# Minibinder variants against Pseudomonas Immunity protein 50

The target is Immunity protein 50 from Pseudomonas.

Target sequence: MRLNSILECEGTIVEIDEYVPLIVRFESSRDSLPLYWRAGNGKTSLLEIGLNRYTGQIINVTVVAAGSVKMEGWKARVDGFILDVGIPAFKLERWGAGGSYSDNYIDDFSLEFELVVGVDEACILLGKRQDIDRVVENGCVSFGFSSSGELLSIRISCLRPNEVALLESHFCH

Starting binder: MLILQAKDRNGNVVARVDVFYLESKGLYLILIYDKYGDLYFIPVEVTEEEAKELARLIVKALE

Predicted structure:
């Protein structure tokens, strides 16, 4: 997943309940079927990201299951990264290459992620925290990128105590 | 994981239905992605074969 551009902020809905582990939705008008990217192993871990098929703007993030979970807060470092305000749009070339992606999704099931649950936040880590060069912040949701524009983290802040407890119930044992 | 696609008469994908075993709850999730990209979760306490059959029926209904 590689950053293409940064667009104006969108409203955010976070959904967690007994059976819905974690969904983040961005309130935007949609008139087309999204493109999807998936990570984890597709059996015991599954992360899915939906994109607008024309702009590459992120539409949603879904954690269905996580195989690696830690109980401590991730916090963005102030030093050594660029902070932008907006919502990321991703490069779409992988879906358009060779027509083999006509099924609207790409599976990177060799790419594991870690879920870090803190007091009032959750962070999805796709890479090393020290490699984050740029952070794009859309309200309570922030995206960490490497210097090459690779997505390394998704942080959801401002979680309520009951939401953290539900995440613990879903993922931590 | 089973992944099914609903297609119209022209072969265009109009929905996706996944069957995922949620180990933490000991049940199956039916994940339904509609043509707008909205995702619905249906937890079912059934056998694997029953979950797969339900997913196939949902796909047929969406076609």

All structures here are computed, and every statement about binding rests on a prediction, not a measurement.

## 1. I3→T

With I3→T, predicted binding is stronger, and the variant becomes the incumbent. Isoleucine on the binder's first strand only grazes target R38 and Y105, whereas threonine hydrogen-bonds to R38 and packs against Y105. A small side chain with a hydroxyl probably suits this partly polar spot. Binder M1, Q5 and F20 also gain packing, though binder Y33 and Y36 lose hydrogen bonds.

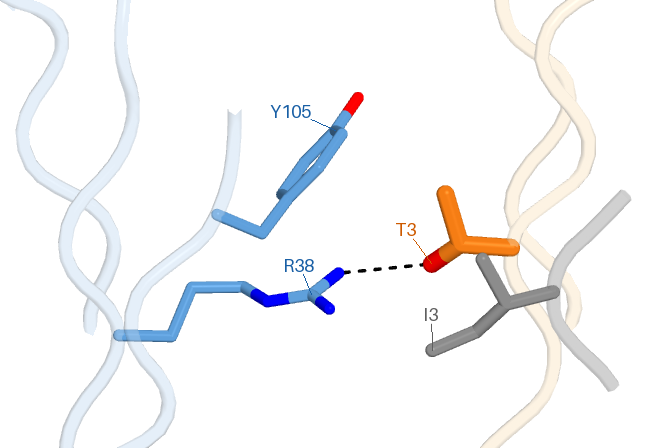
I3→T beside target R38 and Y105, with the old side chain gray, the new one orange and target residues blue. Dashes in these pictures mark polar contacts in a single prediction; a bond that most other predictions lack is treated as absent in the text.

## 2. L29→Q + K35→Y

The pair L29→Q + K35→Y scores below the incumbent. Beforehand, L29 on the binder's third strand lightly touches target V64, and binder loop residue K35 skims target S32, L33 and P34. The variant cannot be placed reliably, and such light contacts do not reveal which swap is responsible.

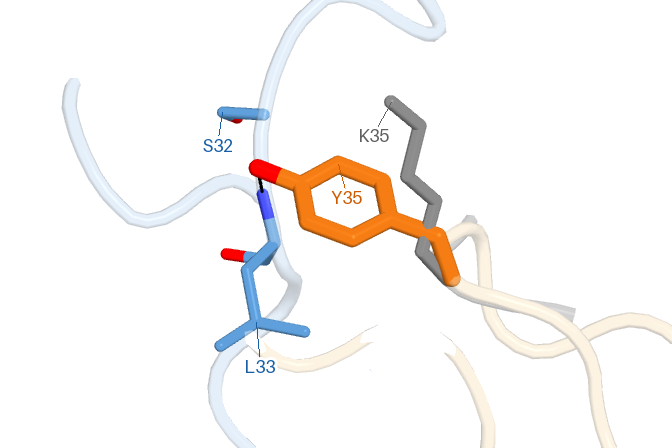
K35→Y with target S32 and L33.

## 3. R16→A + Y36→N

R16→A + Y36→N decreases predicted affinity. On the binder's second strand, R16 forms a salt bridge with target E48, hydrogen-bonds to target Y105 and lies against target Y36 and Y105. Alanine keeps only the Y105 packing. The binder's own Y36 rests on the target's R30–S32 loop, which asparagine hardly reaches.

The binder shifts and its D18 gains a salt bridge with target R38, apparently too little to offset what the shorter side chains give up.

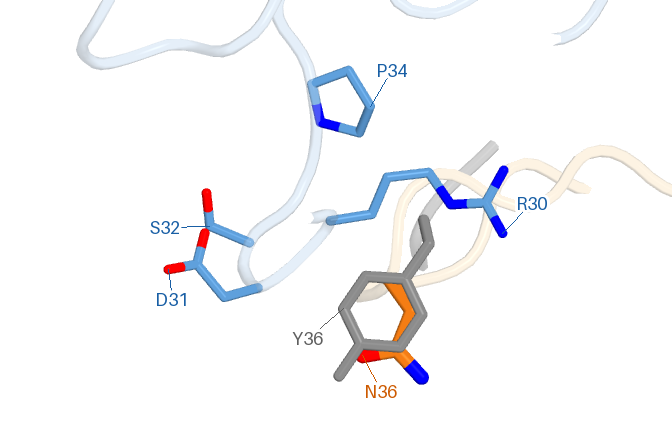
Binder Y36→N with target R30, D31, S32 and P34.

## 4. D18→R

The swap D18→R is strongly disfavored by the calculation. This second-strand aspartate sits near the like charge of target E48, so reversing it could look helpful, yet no dependable pose results. Target R38 is also within reach of this position, and a long, positive side chain may be repelled or crowded there.

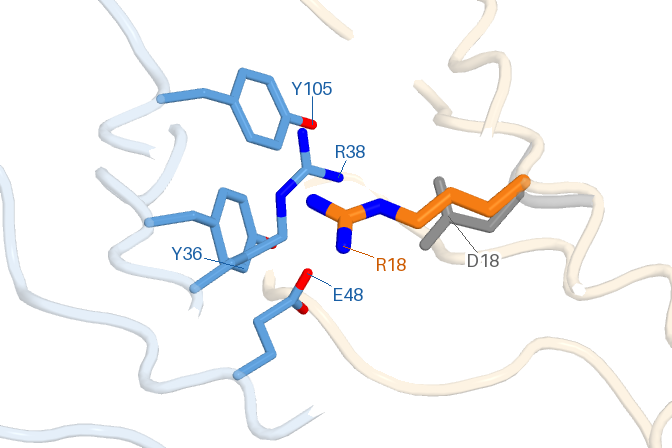
D18→R, laid onto the earlier design's pose, with target Y36, R38, E48 and Y105.

## 5. R16→Q + K35→H + P43→L

Predicted binding is much weaker with R16→Q + K35→H + P43→L. The swaps replace the arginine paired with target E48, a lightly engaged loop lysine, and the fourth-strand proline that rests on target Y19. With no trustworthy model of the complex, the loss cannot be assigned to any one of them.

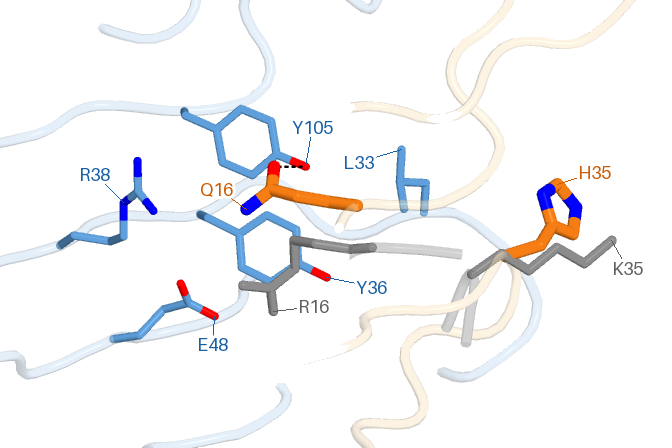
R16→Q + K35→H with target L33, Y36, R38, E48 and Y105.

## 6. V13→K

On its own, V13→K underperforms in silico by a wide margin. The valine sits in a binder loop against target L33, and the lysine variant has no convincing placement. The likely cost is trading a compact hydrophobic contact for a long, charged side chain beside a leucine.

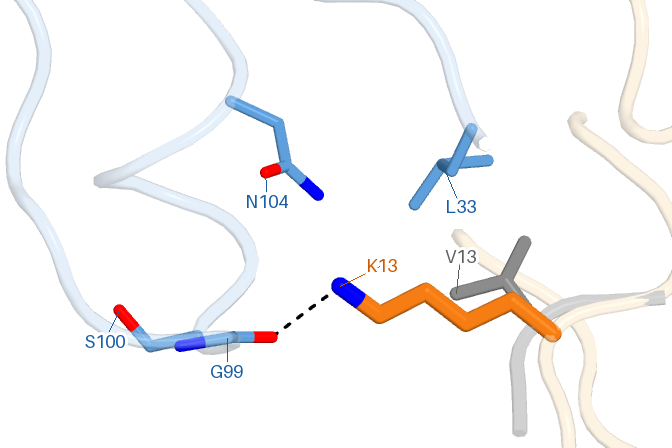
V13→K with target L33, G99, S100 and N104.

## 7. L22→K + E23→K

L22→K + E23→K is disfavored by the calculation. Binder L22, on the second strand, brushes target V64 and A65, while lysine there only brushes target H170. In the adjoining loop, binder E23 packs against target T44, but K23 finds no lasting partner. Binder T3 also loses its packing with target Y105. Either the lost contacts or the added positive charge could contribute.

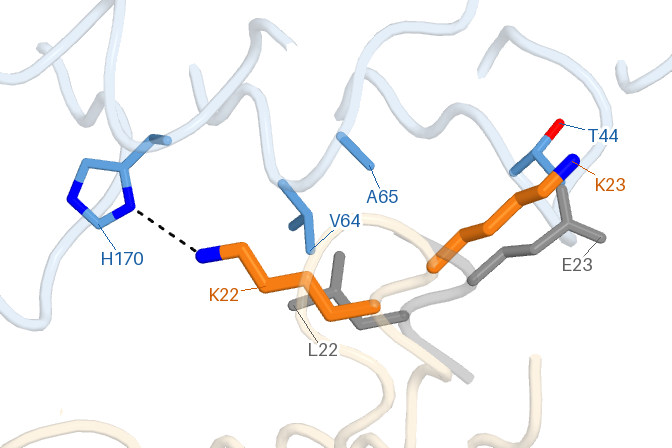
L22→K + E23→K with target T44, V64, A65 and H170.

## 8. R16→N + P43→I

The variant R16→N + P43→I scores far below the incumbent. Its binding geometry is unresolved. Asparagine cannot reproduce the salt bridge to target E48, and isoleucine changes the shape presented to target Y19. Variant 5 alters the same two positions with a similar result, but neither variant separates their effects.

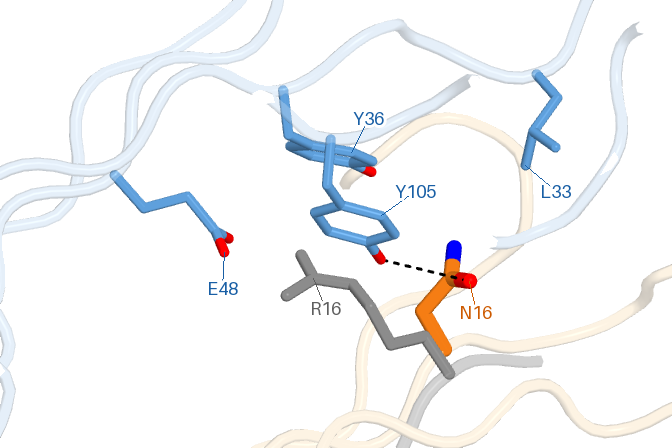
R16→N with target L33, Y36, E48 and Y105.

## 9. F20→I

Predicted affinity decreases with F20→I. From the binder's second strand, phenylalanine covers target G42, K43, T44, L46, V64 and A65. Isoleucine retains K43, L46 and V64, and binder L31 newly packs against V64. Being hydrophobic seems insufficient here, as the broad ring spans a patch that the smaller side chain only partly covers.

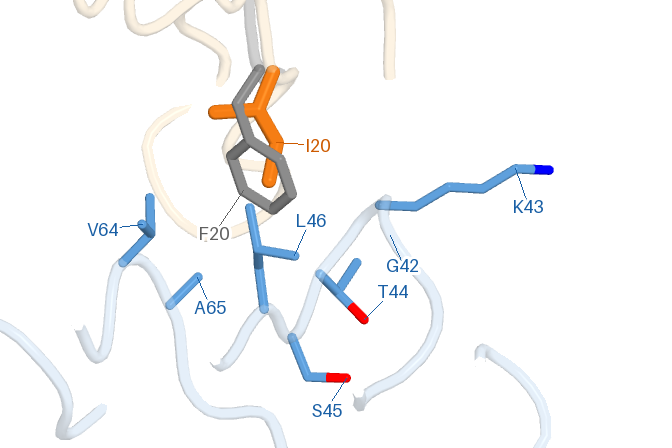
F20→I with target G42 through L46, V64 and A65.

## 10. Q5→N + S24→Y

Q5→N + S24→Y leaves predicted binding essentially unchanged, and the incumbent stays. On the binder's first strand, position 5 exchanges packing against target Y105 for a hydrogen bond to it. Binder loop residue S24 scarcely meets target H173, whereas tyrosine packs there and hydrogen-bonds to the backbone of target H170. The contacts do not explain why these additions bring no net gain.

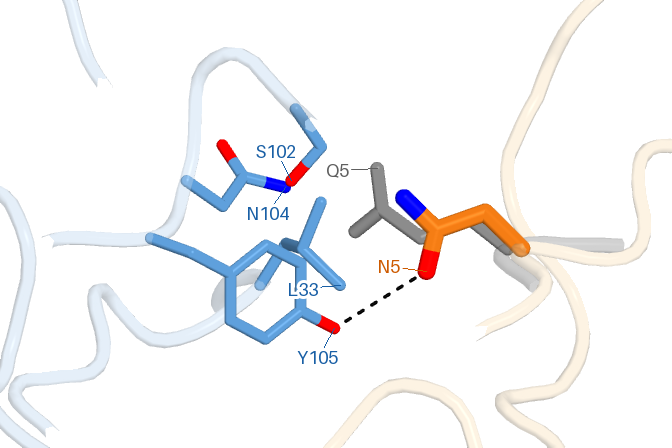
Q5→N with target L33, S102, N104 and Y105.

## 11. Q5→I + L22→Q

With Q5→I + L22→Q, predicted binding is weaker. Isoleucine packs against target Y105 as glutamine does, but neighboring binder T3 loses its packing on that ring. Binder Q22 gives up leucine's faint contact with target V64 and A65. These small losses may outweigh new packing between binder S24 and target H173.

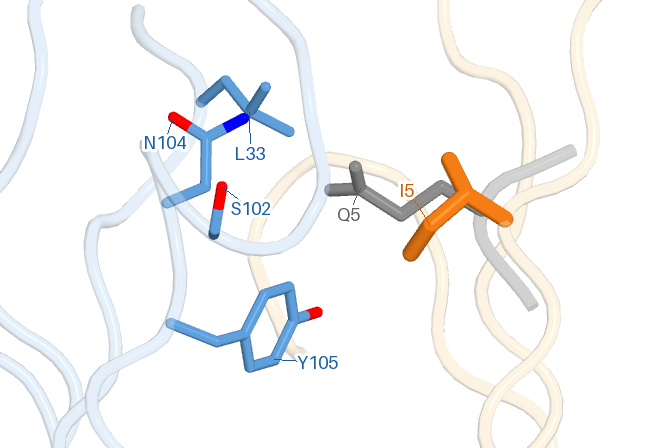
Q5→I with target L33, S102, N104 and Y105.

## 12. F20→D + Y36→E

F20→D + Y36→E sharply decreases predicted affinity. Two aromatic binder residues become acids, and no credible pose remains. Aspartate is probably a poor match for target L46, V64 and A65, since burying a charge against nonpolar groups is costly. Removing the tyrosine that lies on target R30, D31 and S32 may add to the loss.

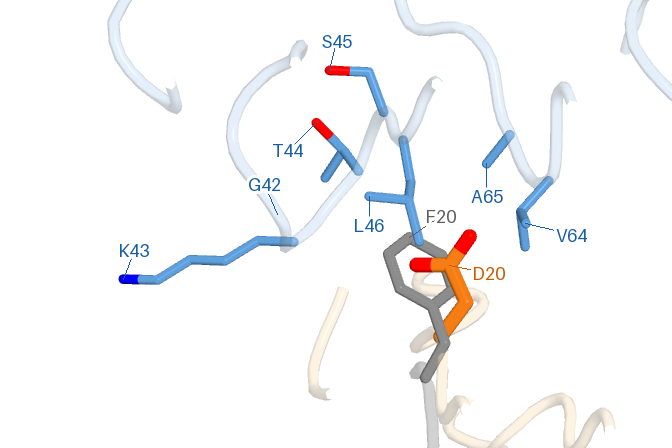
F20→D, laid onto the earlier design's pose, with target G42 through L46, V64 and A65.

## 13. R16→Q + Y33→L

R16→Q + Y33→L outperforms the incumbent in silico, and both swaps join T3. On the binder's third strand, Y33 only grazes target T62, while leucine packs against target Y36. Glutamine at 16 loses the salt bridge to target E48 but removes a positive charge near target R38.

The binder shifts, pairing its D18 with target R38, its M1 with target F109 and its V13 with target N104. Neither swap is isolated, but R16 is evidently dispensable in this setting.

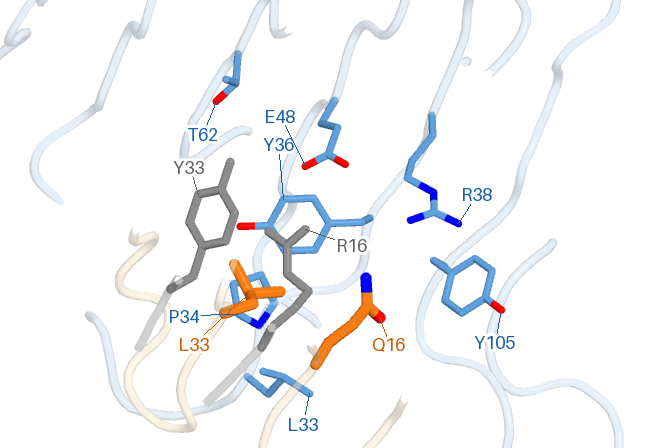
Binder R16→Q + Y33→L with target Y36, R38, E48, T62 and Y105.

## 14. E23→F + L29→F + F41→I

The calculation heavily disfavors E23→F + L29→F + F41→I. In the incumbent, fourth-strand F41 packs against target V20, I23 and T62. Binder E23 just reaches target T44, and binder L29 skims target Y19, V20 and V64. The variant's placement is uncertain, so lost ring packing at 41 and crowding at 29 are only possibilities.

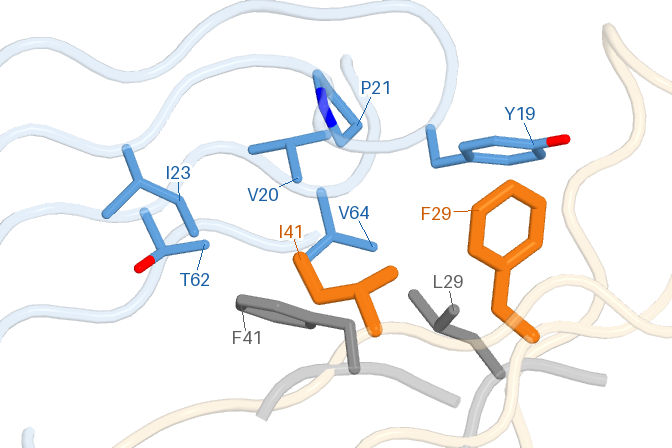
L29→F + F41→I with target Y19, V20, I23, T62 and V64.

## 15. Q5→K + V14→Y + P43→W

For Q5→K + V14→Y + P43→W, predicted binding is far weaker. Binder Q5 has only glancing contact with target S102, N104 and Y105, as does second-strand V14 with target L33, while binder P43 sits against target Y19. No reliable pose emerges. Every variant replacing P43 fares much worse, which suggests that the proline matters, although it is never changed alone.

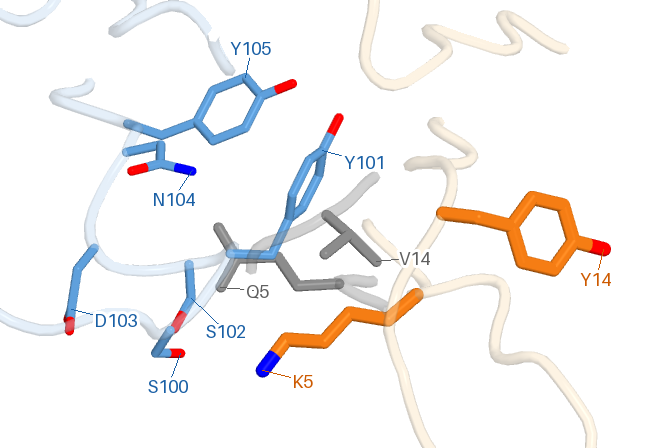
Q5→K + V14→Y with target S100 through Y105.

## 16. Q16→R + F41→Y

Q16→R + F41→Y scores above the incumbent and replaces it. The restored arginine regains the salt bridge to target E48 and packing on target Y105, despite the nearby charge of target R38. Tyrosine at 41 keeps an aromatic ring on target V20, exchanges packing on target I23 and T62 for D17 and Y19, and hydrogen-bonds to D17.

Binder Q5 also gains a hydrogen bond to target N104. Both swaps add polar pairings, and either could account for the gain.

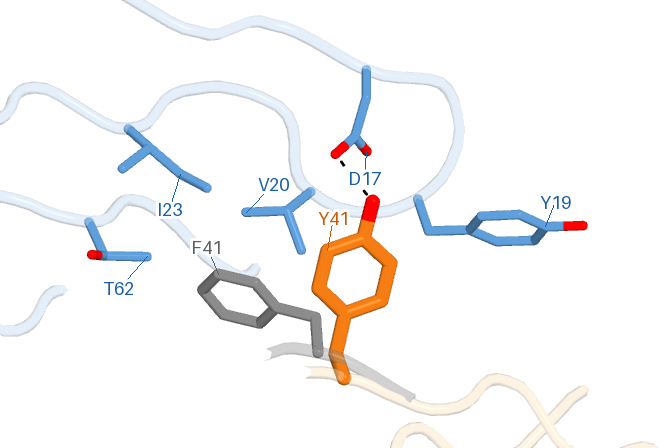
F41→Y with target D17, Y19, V20, I23 and T62.

## 17. R9→K + V14→I + L33→K

Predicted affinity increases with R9→K + V14→I + L33→K, and all three are kept. Binder loop position 9 has no stable target contact before or after, and I14 only grazes target L33. Binder K33 preserves packing against target Y36 while adding a salt bridge to target E48 and a hydrogen bond to target T62.

This lysine is the likeliest contributor, as its chain can lie along the ring while its amine reaches polar partners, but it is not tested alone. Elsewhere, binder G37 gains a backbone hydrogen bond to target N60, and binder L39 packs against target I23.

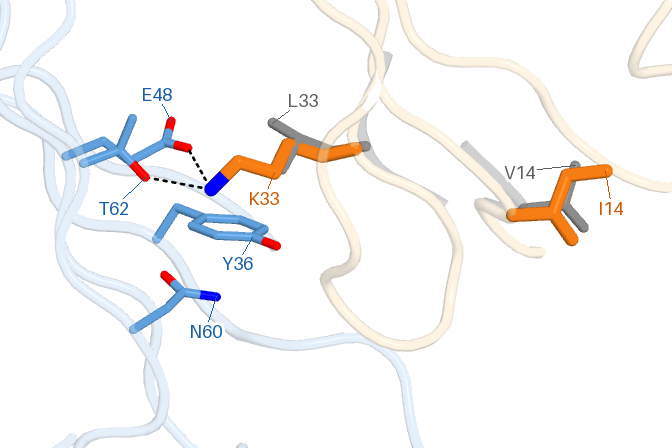
Binder V14→I + L33→K with target Y36, E48, N60 and T62.

## The resulting design and what the target favors

Variant 17 is the best overall, with far stronger predicted binding than the start and a confidently modelled interface. Its net changes are I3→T + R9→K + V14→I + Y33→K + F41→Y.

Final binder: MLTLQAKDKNGNVIARVDVFYLESKGLYLILIKDKYGDLYYIPVEVTEEEAKELARLIVKALE

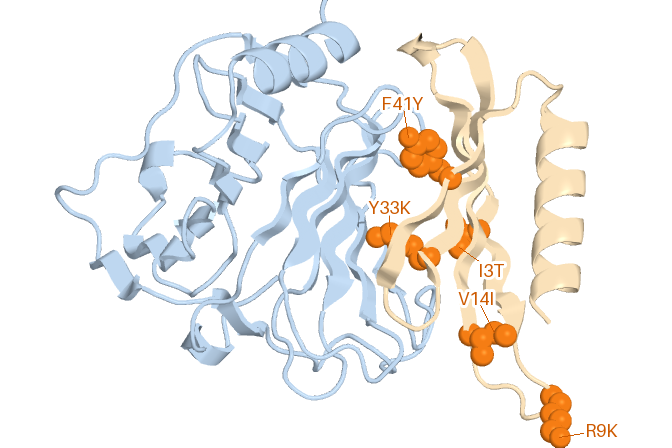
The final complex, with the target pale blue, the binder pale orange and side chains that differ from the start as orange spheres.

Around target R38 and E48, the predictions favor complementary polar side chains on the binder. A small hydroxyl at 3 and an acid at 18 engage R38, while long basic residues at 16 and 33 pair with E48 and pack against the target's tyrosines. Position 16 can also hold glutamine when leucine occupies 33.

The favored packing comes from a broad aromatic ring at binder position 20 over target L46, V64 and A65, and a compact hydrophobic residue at 13 against target L33. With less direct evidence, the predictions also favor tyrosine at 41 beside target D17, proline at 43 on target Y19, and tyrosine at 36 against target R30.

The clearest things to avoid are arginine at 18, lysine at 13 and a smaller side chain at 20, each disfavored as a single swap. Replacing binder L22, L29, Y36 or P43 is disfavored only in combinations, so those cautions are less certain.